User: My target is the yeast large ribosomal subunit protein eL6A. How does the starting minibinder sit on it?

Target: SAQKAPKWYPSEDVAALKKTRKAARPQKLRASLVPGTVLILLAGRFRGKRVVYLKHLEDNTLLISGPFKVNGVPLRRVNARYVIATSTKVSVEGVNVEKFNVEYFAKEKLTKKEKKEANLFPEQQNKEIKAERVEDQKVVDKALIAEIKKTPLLKQYLSASFSLKNGDKPHMLKF

Starting design: GIREAREWIRLVERRIAEIQRDMRERPGNPEEDKRMWREILQMLFLLHRILMKRLAELLREAARQ

Modelled complex:
């Protein structure tokens, strides 16, 4: 019977015990991951979407946008393990992304918490941060779309999505 | 064309191997990692299937010319 012969073997256990988590060191990016590279998202809310890579952040996440006006993906952070880089690149030289650091996204989390603690001002503070996020997204979208329009069919390429549902036509997908 | 499709297939296969390797080296929340691992591999297998179908179609088209 298969129950009497376990599947595991000592070398696998030893390898797991010897491996340690290495989280404190900045990860070296692949040569194909330069700003402007189009990525495909493999997990999360926007899985299957193509996005433009903007910069590498200090928490080892990648700053990306679809841009939002093209495919609905806003400025956000993604884990580098959950993407695949295409050979397609968009110029991002004219896109100012210095504002979008780890602290920028941390403010979004604090707003949720401060809303509960500061009843008198939560609506106004929240409104100001949302307006800033909307304006920031519009500025990035405008600059990216201007570059995207320079390449024929690139907008359509970025608008396409991968889906497990039927109805997708594989021969019409471009990579 | 055909070279592009083959390049993509190679990249997807490499990424699959990398994710499987990362799974073995991950301490922490095993249940959350297991779900994320499944999502990633599911997308990669979908991409691989699409690319293989695309390559087969391109090869058939080239054989007719």
């Amino acid at each position: 019977s298969a129950q009497k012969a376990p599947k595991w073997y000592p070398s696998e256990d030893v390898a797991a015990l010897k491996k340690t988590r290495k989280a404190a060191r900045p990860q070296k990016l692949r040569a194909s991951l330069v700003p402007g590279t189009v990525l495909i998202l493999l997990a999360g809310r926007f899985r299957g979407k193509r996005v433009v890579y903007l910069k590498h952040l200090e928490d080892n996440t990648l700053l990306i946008s679809g841009p939002f006006k093209v495919n609905g993906v806003p400025l956000r952070r993604v884990n580098a393990r959950y993407v695949i880089a295409t050979s397609t690149k968009v110029s991002v030289e004219g896109v100012n992304v210095e504002k979008f650091n780890v602290e920028y996204f941390a403010k979004e989390k604090l707003t949720k918490k401060e809303k509960k603690e500061a009843n008198l001002f939560p609506e106004q503070q929240n409104k100001e941060i949302k307006a800033e996020r909307v304006e920031d997204q519009k500025v990035v979208d405008k600059a990216l779309i201007a570059e995207i329009k320079k390449t024929p069919l690139l907008k359509q390429y970025l608008s396409a999505s991968f889906s497990l549902k039927n109805g997708d036509k594989p021969h019409m997908l471009k990579f | 064309g055909i070279r592009e499709a083959r390049e993509w297939i190679r990249l997807v296969e490499r990424r699959i191997a990398e994710i499987q390797r990362d799974m073995r080296e991950r301490p922490g929340n095993p249940e959350e990692d297991k779900r994320m691992w499944r999502e990633i591999l599911q997308m990669l297998f979908l991409l691989h299937r699409i690319l293989m179908k695309r390559l087969a179609e391109l090869l058939r088209e080239a054989a007719r010319q």

Reply: The binder has two helices joined by a loop, and the prediction finds no reliable placement for it. All structures and outcomes here come from a structural model and have not been checked by experiment.

User: What happens with M43V and R54S in the binder?

Reply: The mutant ranks lower, so the start remains the baseline. Both changes shorten side chains on helix 2, but neither design is placed reliably enough for contacts to explain the drop.

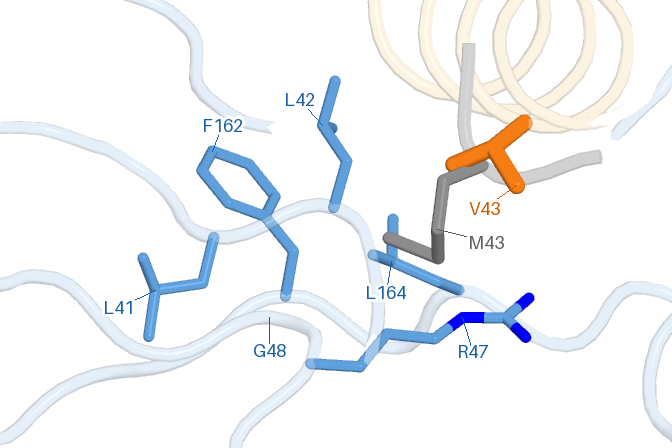
M43V near target Leu42, Arg47 and Phe162, with the old side chain gray, the new one orange and target residues blue. In every panel, a dashed line is a polar contact in that particular model; a bond that most other predictions lack is treated as absent in the text.

User: And W8F, I50L and L51A?

Reply: This mutant ranks far higher and becomes the baseline. The binder now has a defined position. On helix 1, Phe8 lies against target Ile40, Ile84 and Phe175. On helix 2, Leu50 meets target Phe162 and Leu173, and Ala51 meets target Phe175. Smaller side chains at 8 and 51 may let both helices settle onto this hydrophobic patch, though no single change can be credited.

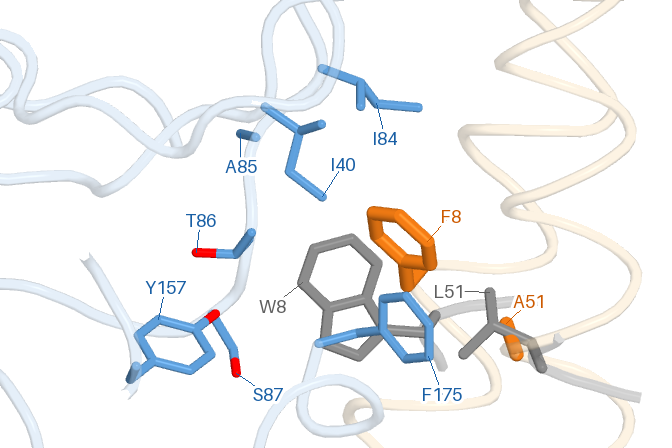
W8F and L51A beside target Ile40, Ile84 and Phe175.

User: What about E4L, R14E and M43Y?

Reply: It comes out far behind. On helix 1, Leu4 loses the glutamate's contact with target Ser87, while Glu14 removes a repulsion with target Arg30. Met43 lay against target Leu42, Arg47 and Gly48; tyrosine exchanges Gly48 for Leu164. The binder shifts, taking its Phe8 and Val12 off target Ile84, perhaps because the ring needs more room.

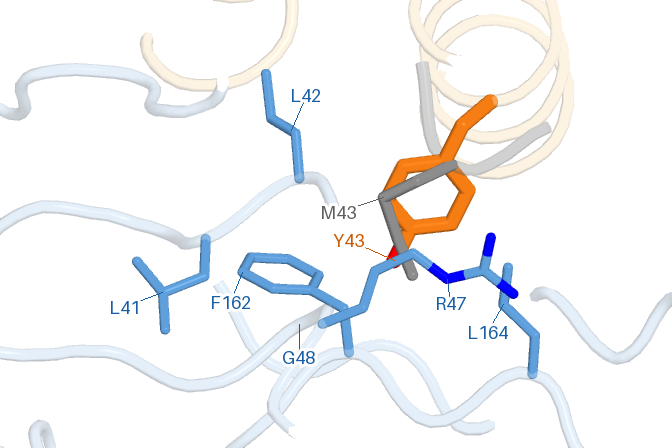
M43Y among target Leu42, Arg47, Gly48 and Leu164.

User: How do L11A and R26D fare?

Reply: The ranking hardly moves, so neither is kept. Leu11 on helix 1 only grazed the target, as does alanine. Asp26 gives the loop a new salt bridge to target Arg21, with no evident benefit.

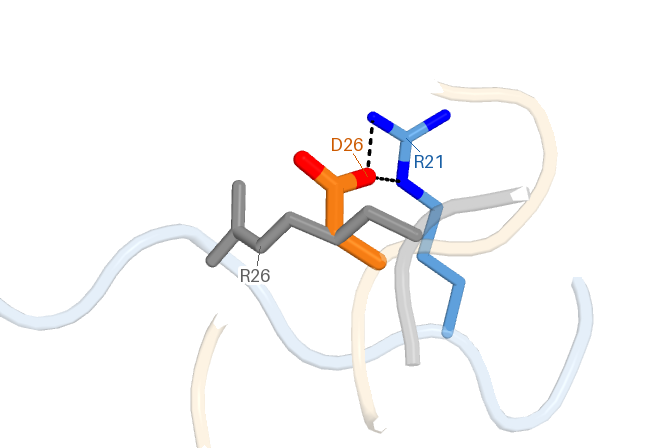
R26D with target Arg21.

User: What do W37D and K53A do?

Reply: They come out ahead and are carried forward. On helix 2, Trp37 had no stable partner, whereas Asp37 forms a salt bridge with target Arg81, which binder Ile40 now also touches. Ala53 gives up the lysine's bridge to target Asp168. Replacing an idle aromatic with a complementary charge plausibly outweighs that loss, but the two effects are not separated.

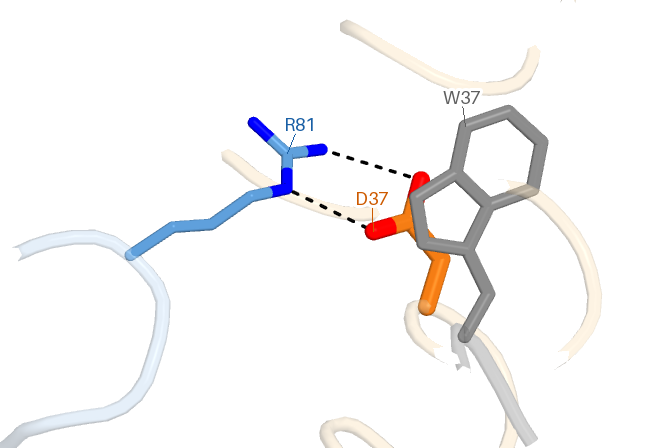
W37D with target Arg81.

User: And E4T, L47F and E61W?

Reply: That mutant ranks far lower. Leu47 on helix 2 fitted against target Ile40 and Phe162; phenylalanine leaves the former and adds target Leu42, Ile84 and Leu164. The binder moves, and its Phe8 and Val12 lose target Ile84, possibly crowded out by the ring. Thr4 loses target Ser87, and binder position 61 stays out of contact.

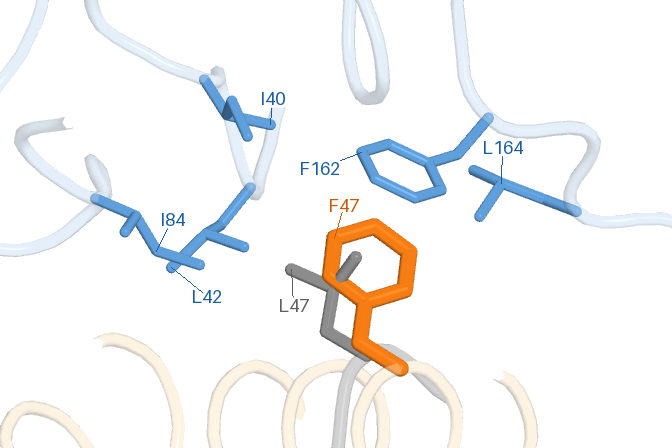
L47F among target Ile40, Leu42, Ile84 and Phe162.

User: What if L11A comes with D33E?

Reply: The result is level, and the baseline stays. Ala11 only brushes target Ile84, much as leucine did, and neither acid at position 33 on helix 2 holds a contact.

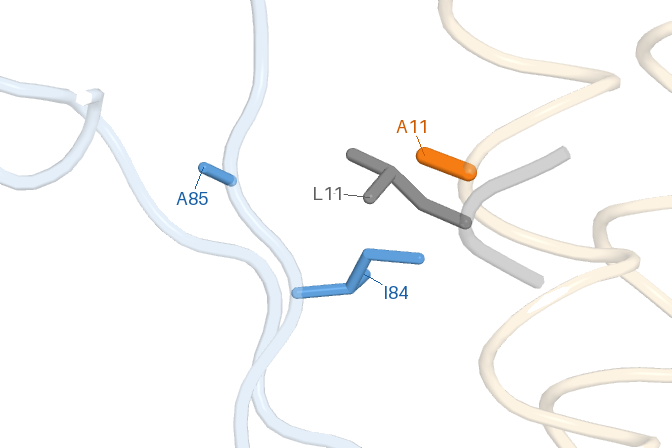
L11A near target Ile84 and Ala85.

User: How about R26D and N29A in the loop?

Reply: They rank about even with the baseline. Neither position had a lasting partner. Asp26 now pairs with target Lys18 and hydrogen-bonds to the backbone of target Lys22, while Ala29 skims target Leu17 and Lys18. Exposed polar contacts may add little because water competes for them.

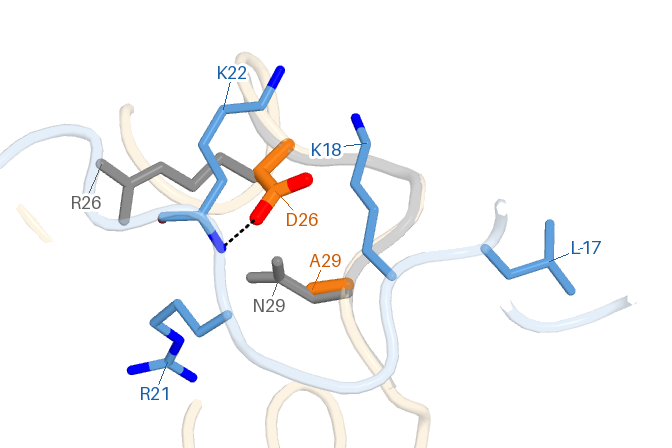
R26D and N29A near target Leu17, Lys18 and Lys22, with the old binder overlaid on the new pose.

User: What comes of I19Y and M43W?

Reply: The mutant falls far behind. Tyr19 on helix 1 keeps target Arg81 and adds Tyr82, while Trp43 adds target Phe162 and Leu164 to the methionine's partners. But the binder shifts: its Phe8 and Val12 leave target Ile84, and its Asp37 bridge breaks. Local gains from bulky rings seem to cost the overall fit.

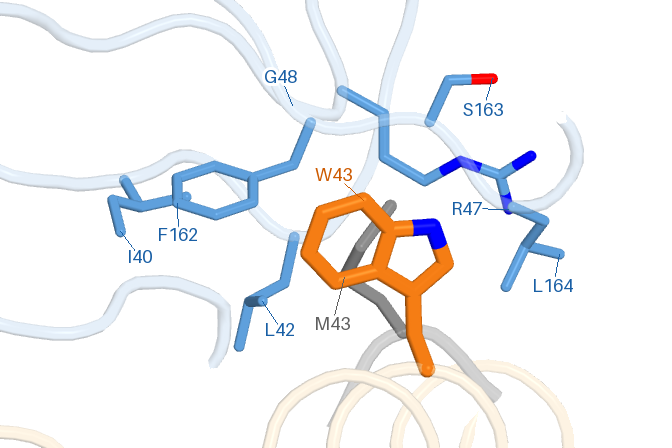
M43W among target Leu42, Arg47, Phe162 and Leu164.

User: And I19L with E57Y?

Reply: There is no clear difference in rank. Tyr57 on helix 2 reaches target His171, where glutamate had no steady partner, but Leu19 touches target Arg81 more lightly than isoleucine did. Neither change is kept.

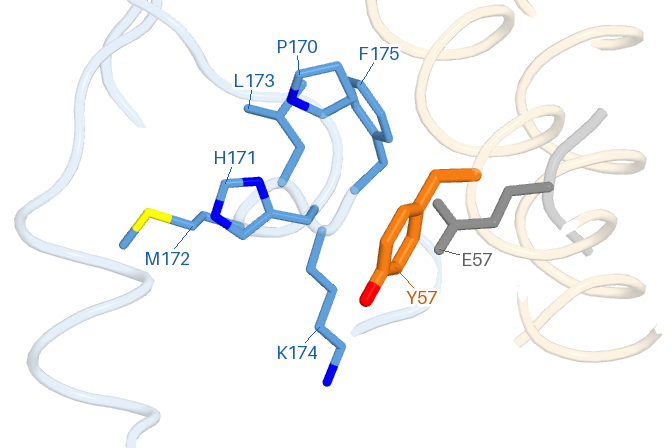
E57Y beside target His171 and its neighbours.

User: What about D33E, D37E and I40G?

Reply: This one roughly ties, leaving the baseline in place. Glu37 preserves the bridge to target Arg81, and Glu33 adds another, plus a hydrogen bond to target Tyr82. Gly40 on helix 2 loses most of the isoleucine's packing against target Leu42, Arg81 and Tyr82, so gains and losses may cancel.

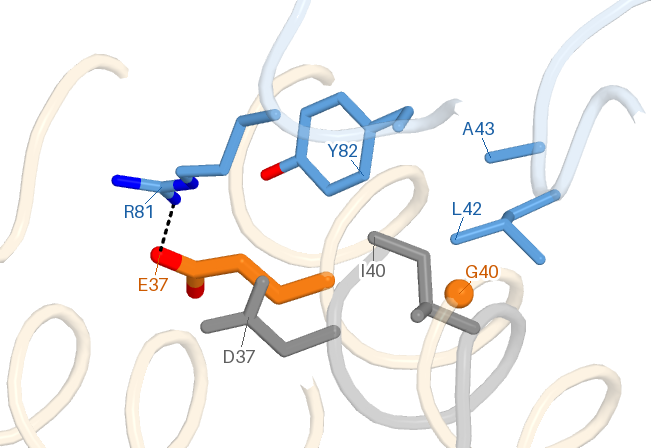
I40G and D37E near target Leu42, Ala43, Arg81 and Tyr82.

User: How do F8I, M43V and L46V compare?

Reply: They rank far lower. Ile8 trades target Ile40 and Ile84 for Phe175, Val43 retains only a light touch on target Leu42, and Val46 on helix 2 loses target Ser163 and Leu164. The binder also shifts. These shorter, beta-branched side chains probably fill the interface poorly, and they generally suit helices less well.

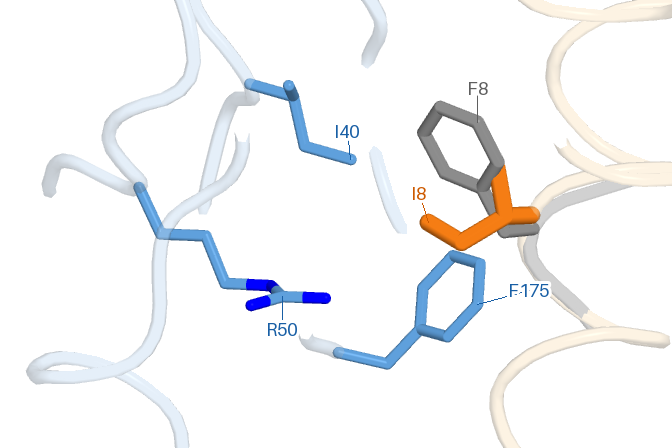
F8I near target Ile40, Arg50 and Phe175, with the old binder overlaid on the new pose.

User: And E4Y, I40T and M43Q?

Reply: The mutant comes out behind. Tyr4 loses target Ser87, Thr40 keeps only target Leu42, and Gln43 exchanges target Gly48 for Phe162. Putting two polar groups against a leucine may be the cost, although the change at 4 could contribute.

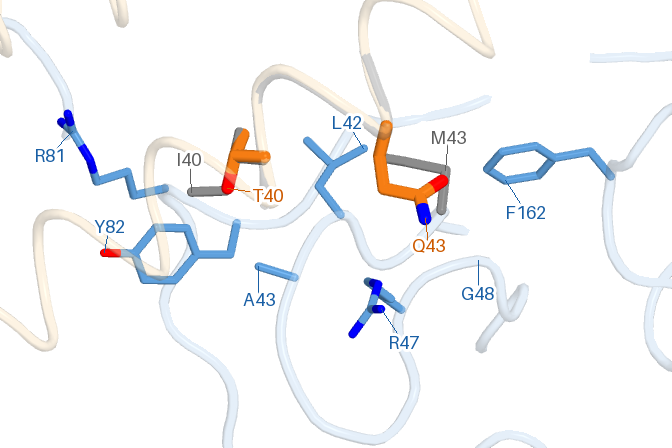
M43Q and I40T near target Leu42, Arg47 and Tyr82, with the old binder overlaid on the new pose.

User: What happens with Q42E and L47I?

Reply: The rank is essentially unchanged, and neither is adopted. On helix 2, Glu42 swaps packing against target Leu164 for a salt bridge with target Arg47. Ile47 keeps both of the leucine's partners and adds target Phe175, though binder Phe8 slips off target Ile40 and Ile84.

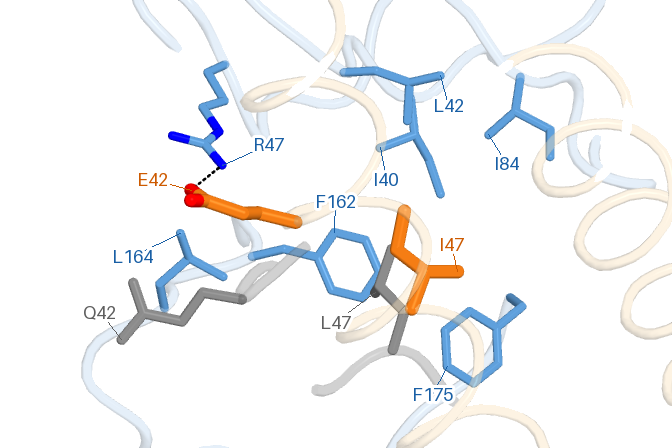
L47I and Q42E among target Ile40, Arg47, Phe162 and Phe175.

User: What about F8M with M43I?

Reply: It comes out level, so the baseline holds. Met8 keeps target Ile40 and replaces Ile84 with Phe162 and Phe175, while Ile43 retains just target Leu42. The binder shifts and sheds contacts much as in the mutants that fell far behind; the contacts do not explain why this one escapes.

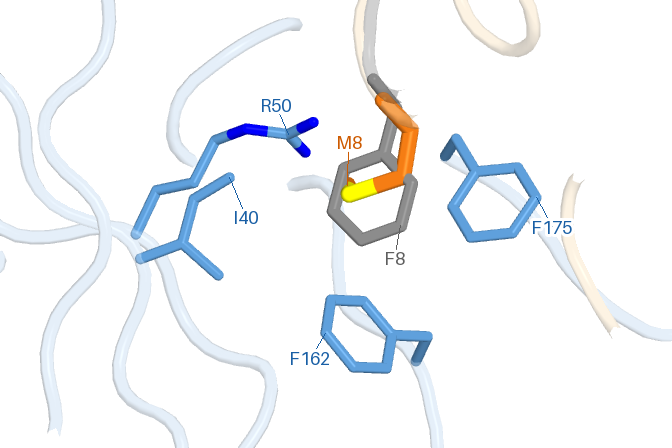
F8M near target Ile40, Phe162 and Phe175, with the old binder overlaid on the new pose.

User: And L11A, D37Q and Q42E?

Reply: These rank alongside the baseline and are not kept. Ala11 remains marginal. Gln37 loses the bridge to target Arg81 as Glu42 gains one to target Arg47. Either one bridge compensates for the other, or the first matters less than it seemed.

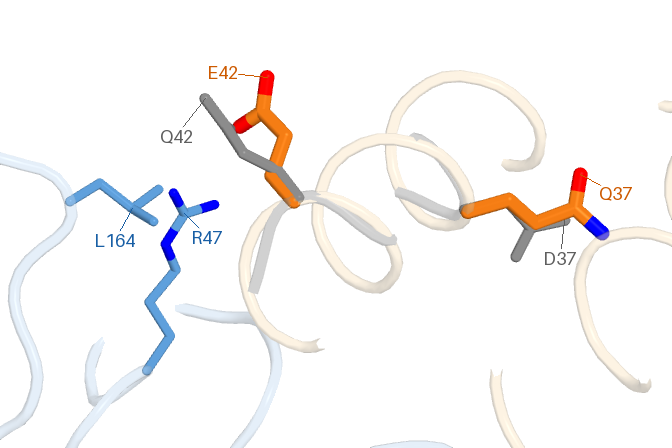
Q42E and D37Q with target Arg47 and Leu164, the old binder overlaid on the new pose.

User: How do D33E and I40A fare?

Reply: They come out slightly ahead and enter the baseline. Ala40 keeps target Leu42 and Tyr82 but releases Arg81, and Glu33 now just reaches that tyrosine. Binder Asp37 gains a hydrogen bond to it too, while Met36 meets target Gly44 and Met43 meets target Phe162. Since D33E appeared in two level mutants, alanine letting helix 2 sit closer is a plausible but unproven reason.

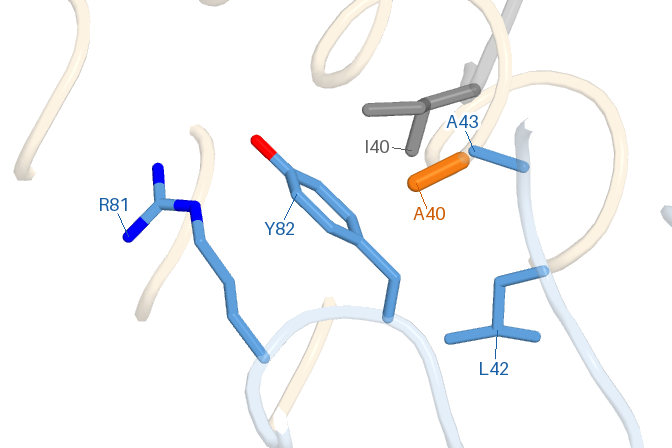
I40A beside target Leu42, Ala43, Arg81 and Tyr82.

User: Which design ranks highest overall?

Reply: The one carrying W8F, D33E, W37D, I40A, I50L, L51A and K53A. It ranks far above the start, with a confidently predicted interface.

Final design: GIREAREFIRLVERRIAEIQRDMRERPGNPEEEKRMDREALQMLFLLHRLAMARLAELLREAARQ

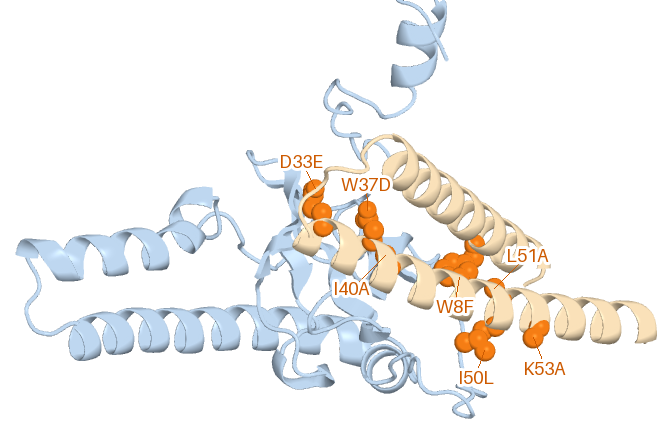
The final complex, with the target pale blue, the binder pale orange and side chains that differ from the start as orange spheres.

User: So what does this target want from a binder?

Reply: The predictions favor a hydrophobic face of moderate bulk. Binder Phe8, Val12, Leu47, Leu50 and Ala51 cover the target patch of Ile40, Ile84, Phe162 and Phe175. A small Ala40, a flexible Met43 and Leu44 surround target Leu42, and binder Leu46 rests on target Leu164.

Around that core they favor acids, with binder Asp22 and Asp37 facing target Arg81. Binder Arg15 and Glu39 add hydrogen bonds to the target backbone. Extra salt bridges from the loop bring no evident gain, and binder position 11 tolerates alanine.

They disfavor mutants with aromatics at binder positions 43 or 47, valine at 43, polar residues at both 40 and 43, or shortening at 8, 43 and 46 together. Every mutant replacing binder Glu4 also ranks lower. These changes all came in combinations, so each warning about a single position is an inference.